# Designing a minibinder for a Bacillales GNAT family N-acetyltransferase

The target is a GNAT family N-acetyltransferase from Bacillales.

Target sequence: MTKSIGTWRVASKKDADTLVEWYRDFEVETGIDRCSTQAQATQQIMKFLDNKEVYVWEVDGAVVSCMKKSRPSKNGITVSFVFTPKAQRGKGYARTLVAEITNELLVEYDFVMLYTDLDNKTSNKIYRTIGYEQIANPVHLVFKKQ

Starting binder sequence: MEEFEFSEELKEALEELFGKGSPIEIEEYYEIVEDFLNGNFERGVEKLARYLAEGEISEEEVRELLEIVNEELKKRGLKEVNVFLLKKEEKR

Backbone model:
Amino acid sequence: MTKSIGTWRVASKKDADTLVEWYRDFEVETGIDRCSTQAQATQQIMKFLDNKEVYVWEVDGAVVSCMKKSRPSKNGITVSFVFTPKAQRGKGYARTLVAEITNELLVEYDFVMLYTDLDNKTSNKIYRTIGYEQIANPVHLVFKKQ
Amino acid sequence: MEEFEFSEELKEALEELFGKGSPIEIEEYYEIVEDFLNGNFERGVEKLARYLAEGEISEEEVRELLEIVNEELKKRGLKEVNVFLLKKEEKR
């Protein structure tokens, strides 16, 4: 898999404004979870930052993509909030970020679990390319008549 | 949760698959289903990952539960969920 230019780092409070904006955009685009107000999104992002749960992809000093890990259990961990703003899509940033952080997490954990909505074909393809296997049966996607 | 009454069919499906010999209580499965039905996918997935990591449910049980969840989401006209898993490579 071809690595994109740039590198990852752990997000810090300097990233808060960007991540609050992206978190709200993520909620709108995915339709997953209730849409947060500005205040609610800020509160969540600051909690994630305090816990060092967010990773960003940085290119020439610009933050271009992010992801979040959850608090871990003993042997497994969850990834969410994989987001790249529209202007930065199609360059492999999210794919490379998720692949590299997943490899780091698998040093400590037996598995990584993540989710998308069923209709997000681009993200679904990215995760399969990294090596993730879909657990849920996608048969319902084939029969969209009702 | 006043908006989400589980149908008898949903209750029967959960009892059939998870009502015997499971290390976790049937109410925990109800809570996971409620998370997904309320759009709290992250919270539902975190519970699944925790129970799987602790050996309290199997990958097959995760798959079966998610199929029930997606059937119910579809019936209600809600977004269905895709869940993905990547396991540590076995070396030896």

Every structure and binding outcome here comes from computation, not experiment.

## Trial 1

The starting design is the first parent, the best design so far. Its helix 3 residues V45 and L52 touch target M113/Y115 and F111, respectively. Loop residue E80 meets target L118, and strand residue F84 lies among target L114, Y127 and Y132. Do V45L, L52W, E80R and F84Q bring about stronger binding?

No, predicted binding weakens. L45 and W52 add contacts, and R80 forms a salt bridge with target D119, but Q84 loses target Y127 and Q134. Crowding or lost packing could be responsible.

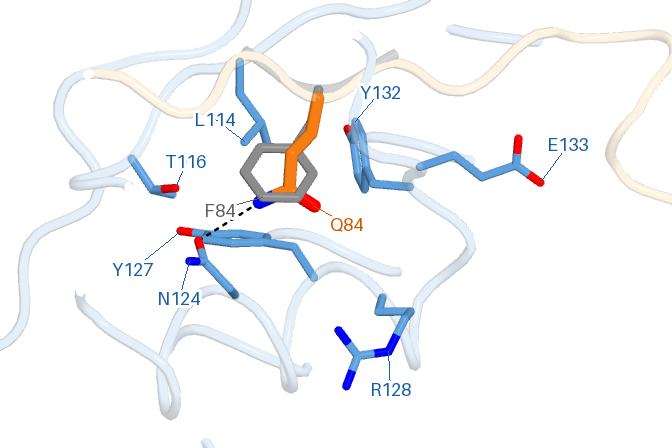
F84Q is shown near target L114, Y127 and Y132, with the old side chain gray, the new one orange and target residues blue. Dashes in these pictures mark polar contacts in a single prediction; the text goes by what most predictions agree on, which may be fewer bonds.

## Trial 2

Binder E42, in helix 3, makes a salt bridge with target K68 and a hydrogen bond to target S80. Binder E80 bonds to target L118, backbone to backbone. Does the E42F/E80S variant represent an improvement?

No, a predicted regression. S80 in the binder keeps its predecessor's contacts, while F42 loses both polar interactions. The missing negative charge is the likelier cause.

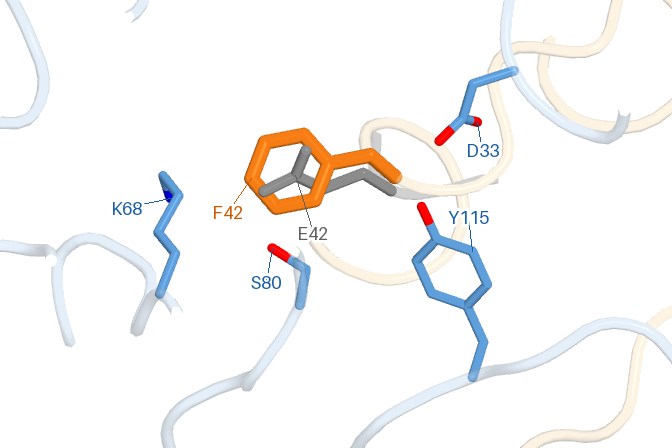
E42F is shown with target K68, S80 and Y115.

## Trial 3

Binder A53, in helix 3, touches target N75 and F111. Strand residue L86 rests against target L106, G131 and Y132. Do A53E and L86E tend to improve or spoil binding?

They are predicted to spoil it. E53 hydrogen-bonds to target S73 and N75, but E86 puts a charge against a largely nonpolar patch, probably at a cost in shed water.

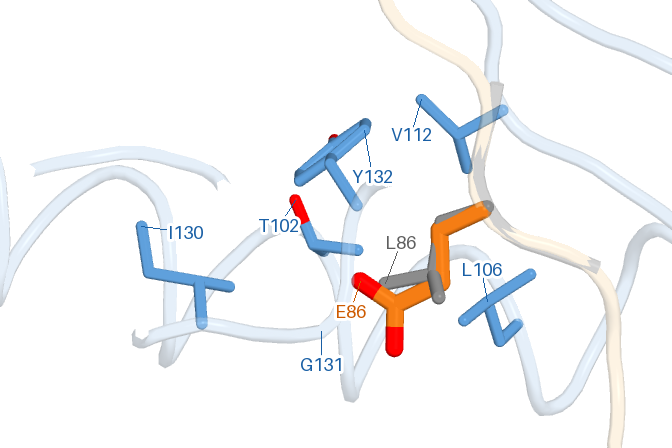
L86E is shown with target L106, I130 and Y132.

## Trial 4

Binder V45 contacts target M113 and Y115, and R63, in helix 4, contacts target I135. Is the effect of V45A with R63Q enhancing, neutral or detrimental?

Strongly detrimental to predicted affinity. Q63 still reaches I135, but A45 loses M113, suggesting that alanine leaves a gap under helix 3.

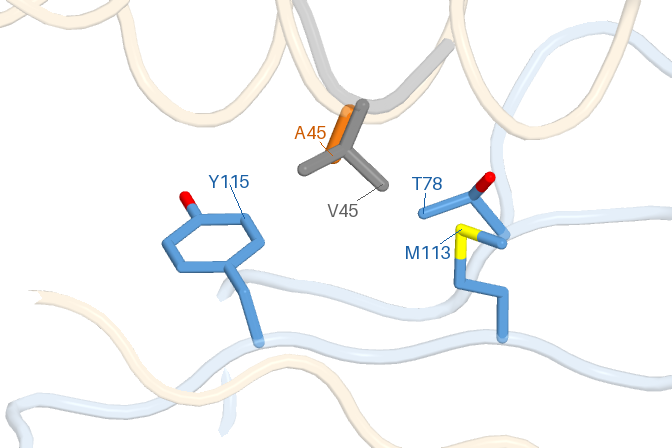
V45A is shown with target T78, M113 and Y115.

## Trial 5

In helix 4, binder L66 touches target I135 and A136, while E71 has no lasting contact. F84 lies against target L114, and loop residue K88 hydrogen-bonds to the backbone of target L106 and V107. Is the L66K/E71R/F84Y/K88Q variant stronger or weaker than the parent?

Weaker, as modelled. Y84 hydrogen-bonds to target N124, and R71 stays unengaged. K66 trades nonpolar packing for a hydrogen bond to I135, and Q88 loses lysine's side-chain bonds; either change could outweigh the gain.

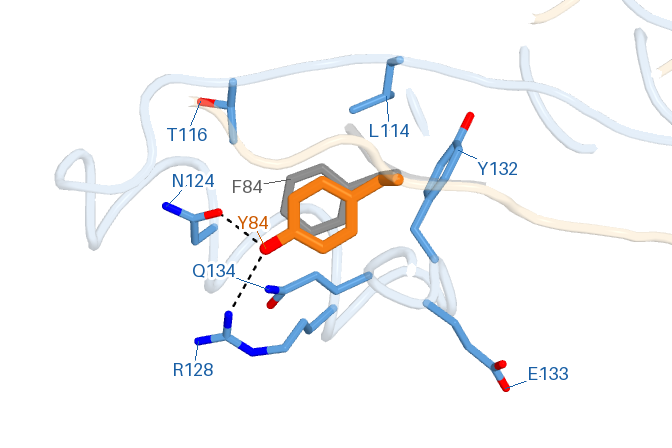
F84Y is shown with target L114, N124 and Y132.

## Trial 6

Binder V45 sits on target M113 and Y115, and A53 beside target N75 and F111. Could V45E and A53E give a tighter hold?

No, the predicted hold is far looser, and no reliable binding arrangement emerges. A53E did not prevent docking in trial 3, so suspicion falls on the charge introduced at the nonpolar site of V45.

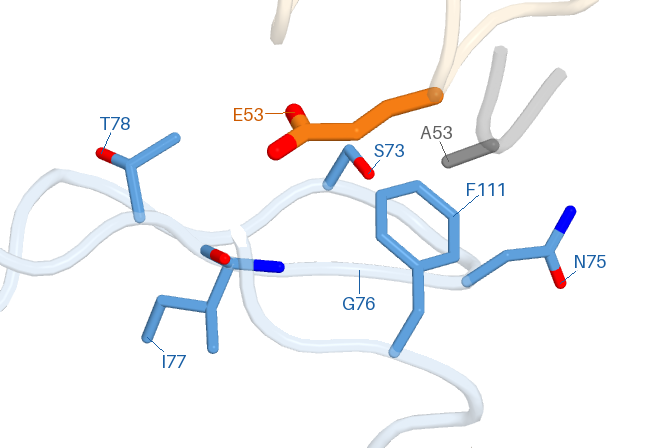
A53E is shown with target S73, N75 and F111.

## Trial 7

Binder L86 contacts target L106 and Y132, while K88 bonds to the backbone of target L106, V107 and D110. Do L86E and K88L bring about stronger binding?

No, predicted binding weakens greatly. Backbone pairing survives, but leucine cannot make lysine's side-chain hydrogen bonds. That loss plausibly compounds the cost of a charge at binder position 86.

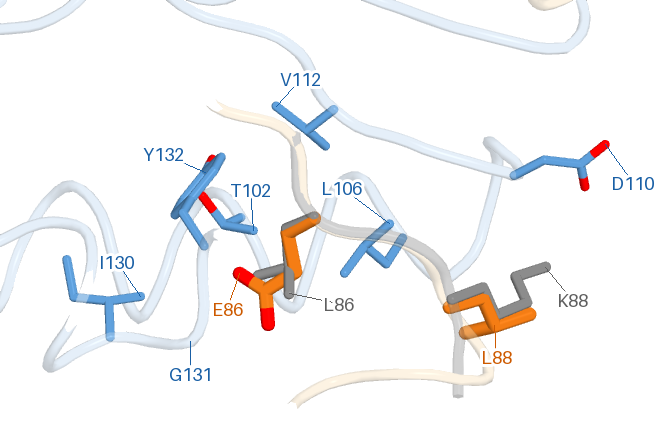
L86E and K88L are shown with target L106, D110 and Y132.

## Trial 8

Binder F41, in helix 3, leans on target Y115, and E67, in helix 4, grazes target N137. Does F41G with E67L represent an improvement?

No; computed binding is about the same, so the parent stays. G41 nearly loses Y115, while L67 reaches target L141. Either the ring is dispensable or new contacts compensate.

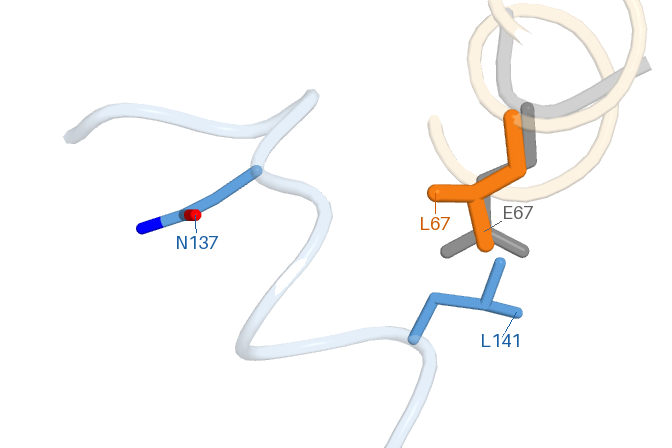
E67L is shown with target N137 and L141.

## Trial 9

Along helix 3, binder F41 touches target Y115, L48 skims target M113, and A49 meets target F111 and M113. Strand residue F84 contacts target L114, N124 and Y127. Do F41Y, L48F, A49V and F84V improve or spoil binding?

They seem to do neither in the prediction, and are not kept. Y41 adds target I32, F48 settles against M113, and V49 adds target G76 and I77. These gains may offset V84 losing N124 and Y127.

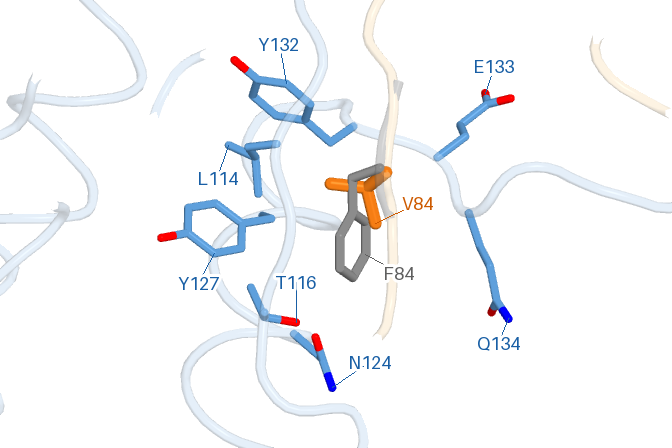
F84V is shown with target L114, N124 and Y127.

## Trial 10

Binder E42 pairs with target K68, and E80 with target L118. On the strand, L85 contacts target F111, M113 and I135, while K87 brushes F111. Are E42I, E80I, L85T and K87R together enhancing, neutral or detrimental?

Strongly detrimental, by prediction. I80 reaches target P138 and R87 rests on F111, but I42 loses the salt bridge and T85 loses F111. Both losses probably matter.

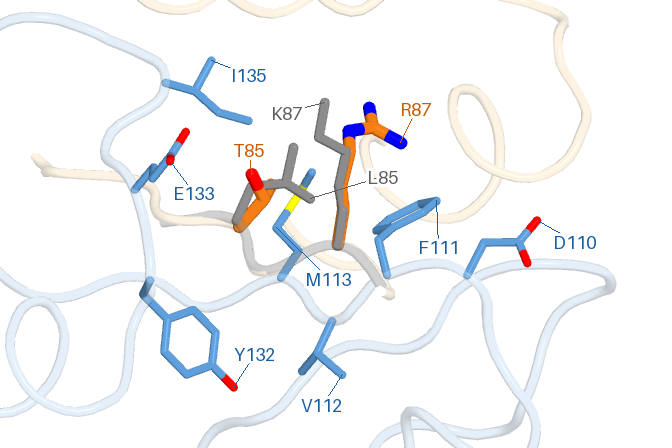
L85T and K87R are shown with target F111, M113 and I135.

## Trial 11

Binder V45 touches target M113 and Y115; K87 only skims target L106, D110 and F111. Is V45T/K87R a stronger or weaker binder?

Neither: it is predicted to be about on par, and the parent stands. Contacts are unchanged. Threonine shares valine's branched shape, so size may matter more here than being strictly nonpolar.

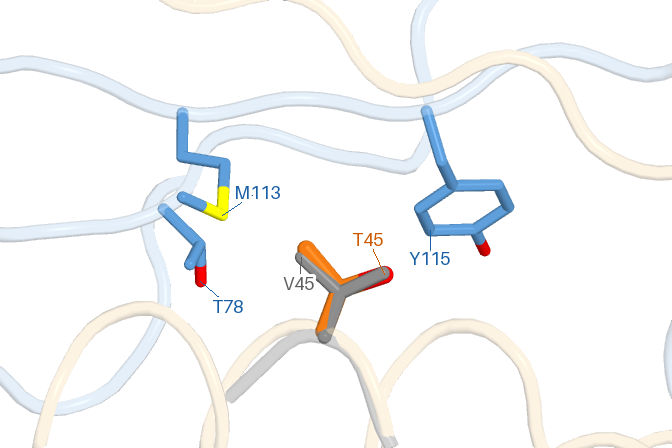
V45T is shown with target T78, M113 and Y115.

## Trial 12

Binder loop residue K79 forms a salt bridge with target D117 and bonds to target T30's backbone. E80, V83 and L86 touch target L118, M113 and L106, respectively. Could K79H, E80W, V83I and L86M tighten the hold?

No, the modelled hold is looser. W80 and I83 add no contacts, and M86 reaches target T102. H79 loses both of lysine's partners, the most apparent explanation.

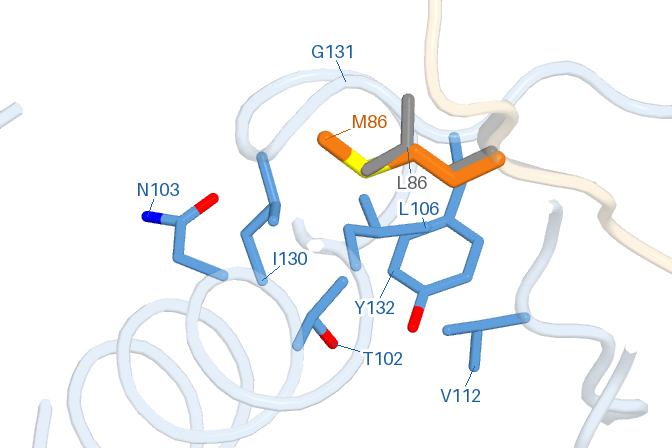
L86M is shown with target T102, L106 and Y132.

## Trial 13

Binder E67 grazes target N137, while F84 pairs its backbone with target L114 and contacts target N124 and Y127. Do E67Q and F84P bring about stronger binding?

No, predicted binding weakens. Q67 remains peripheral. P84 keeps a backbone bond to L114 but loses target N124, E133 and Q134. Proline lacks an amide hydrogen, which probably suits strand pairing poorly.

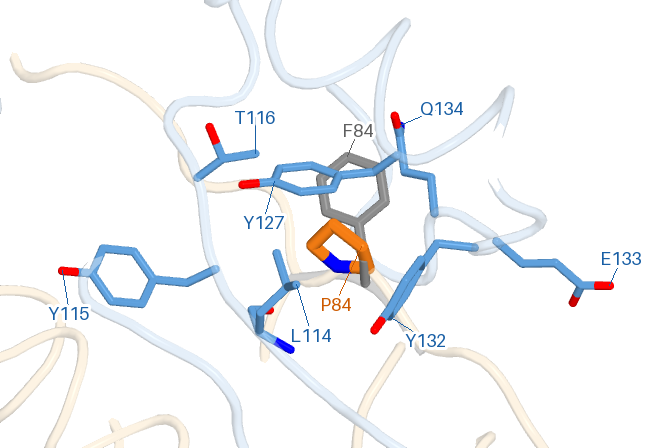
F84P is shown with target L114, Y127 and Y132.

## Trial 14

Binder E67 has only slight contact with target N137, and L85 lies against target F111, M113 and I135. Does E67D/L85A represent an improvement?

No, a large predicted regression. D67 has no persistent contact, and A85 loses F111 and M113. Since E67 touched so little, the emptied space at position 85 is the likelier cause.

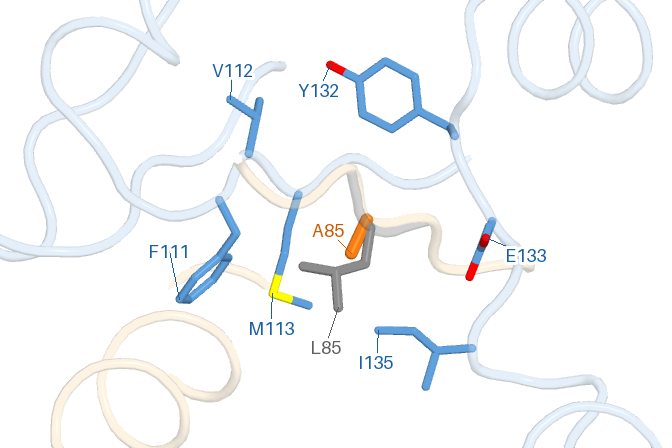
L85A is shown with target F111, M113 and I135.

## Trial 15

Binder E42 and K79 make salt bridges with target K68 and D117, respectively. Strand residue N82 hydrogen-bonds to target N124 and Q134, and L86 touches target L106. Do E42F, K79Y, N82S and L86D improve or spoil binding?

They are predicted to spoil it badly, leaving no trustworthy placement of the binder. Removing salt bridges, shortening N82 and charging position 86 could all contribute.

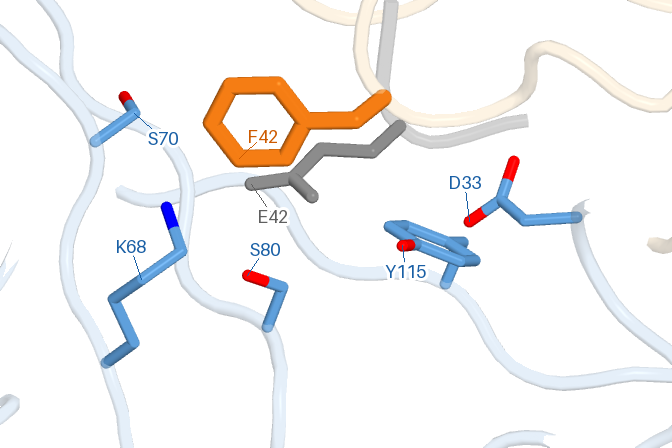
E42F, laid onto the parent's pose, is shown with target K68, S80 and Y115.

## Trial 16

In helix 3, binder E46 contacts target S70 and T78, while L48 and R50 skim target M113 and S73, respectively. E80 bonds to target L118. Are E46L, L48A, R50N and E80D enhancing, neutral or detrimental?

Detrimental to computed affinity. L46 loses T78, A48 falls out of contact, and N50 stays marginal. D80 loses the backbone bond to L118, and binder N82 its bond to target N124, suggesting that this end of the strand loosens.

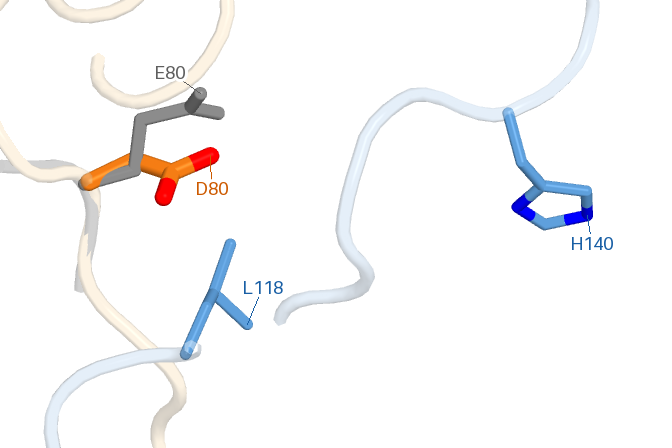
E80D is shown with target L118 and H140.

## Trial 17

Binder F41 rests on target Y115, and E80 both touches and bonds to target L118. Is F41Y/E80Q stronger or weaker than the parent?

Stronger, in the prediction, and it becomes the new parent. Y41 adds contact with target I32 and a backbone hydrogen bond to target D33. Q80 keeps the same contacts while dropping a negative charge near target D117 and D119, which may help. Neither substitution is tested alone.

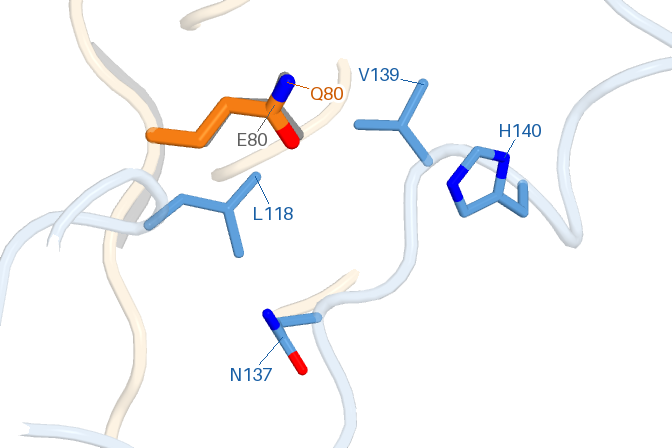
E80Q is shown with target L118, N137 and H140.

## Trial 18

In the new parent, E42 pairs with target K68, and V62, in helix 4, grazes target I135. F84 contacts target L114 and Y127, and K88 bonds to target L106 and V107. Could E42Q, V62W, F84H and K88R tighten the hold?

No, the predicted hold is looser. W62 gains packing on target M113, H84 bonds to target T116 and N124, and R88 forms a salt bridge with target D110. Q42 bonds to target T78 but loses K68, again pointing to the value of that charge.

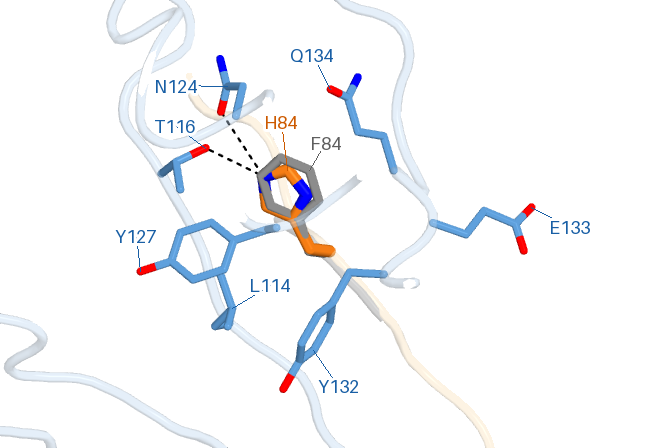
F84H is shown with target T116, N124 and Y127.

## Trial 19

Binder A53 touches target N75 and F111, and R63 brushes target I135. L85 contacts target F111, M113 and I135, and L86 target L106, G131 and Y132. Do A53G, R63W, L85I and L86F bring about stronger binding?

Yes, stronger binding is predicted, and all are kept. G53 retains only its backbone bond to N75, and I85 preserves leucine's contacts. W63 spreads across target I135 to P138, while F86 adds target T102 and I130. The wider aromatic coverage probably helps, though no substitution is isolated.

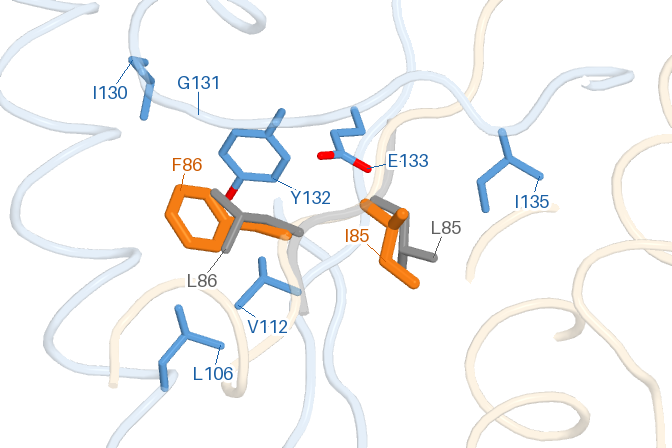
L86F and L85I are shown with target L106, I130, Y132 and I135.

## The best design and what the target favors

The best design carries F41Y, A53G, R63W, E80Q, L85I and L86F. It is predicted to bind far better than the start, with a confidently modelled interface.

Final binder sequence: MEEFEFSEELKEALEELFGKGSPIEIEEYYEIVEDFLNGNYERGVEKLARYLGEGEISEEEVWELLEIVNEELKKRGLKQVNVFIFKKEEKR

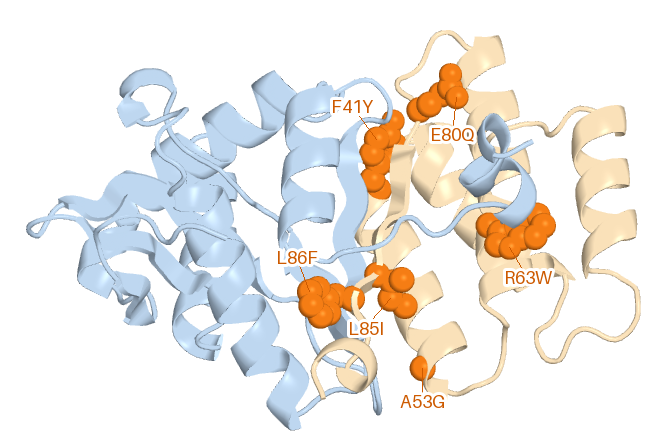
The whole final complex shows the target in pale blue, the binder in pale orange and side chains that differ from the start as orange spheres.

Because substitutions came in groups, preferences at single positions are inferences. The predictions favor a binder strand, around positions 82 to 86, whose backbone pairs with target V112, L114 and T116 on one side and E133 and I135 on the other. They favor leucine or isoleucine at binder position 85, against target F111 and M113, and a large nonpolar residue at 86, against target L106 and Y132. Phenylalanine is the best-supported choice at 84.

On the binder's helices, they favor a valine-sized side chain at 45 and glutamate at 42, facing target K68. Tryptophan at 63, over target I135 to P138, and tyrosine at 41 accompany predicted gains. Binder N82 and K88 supply hydrogen bonds worth preserving, and glutamine suits position 80.

The predictions disfavor acidic residues at binder positions 45 and 86, shrinking 45 or 85, proline within the strand, and removing the charge at 42. Extra contacts elsewhere do not reliably make up for such changes.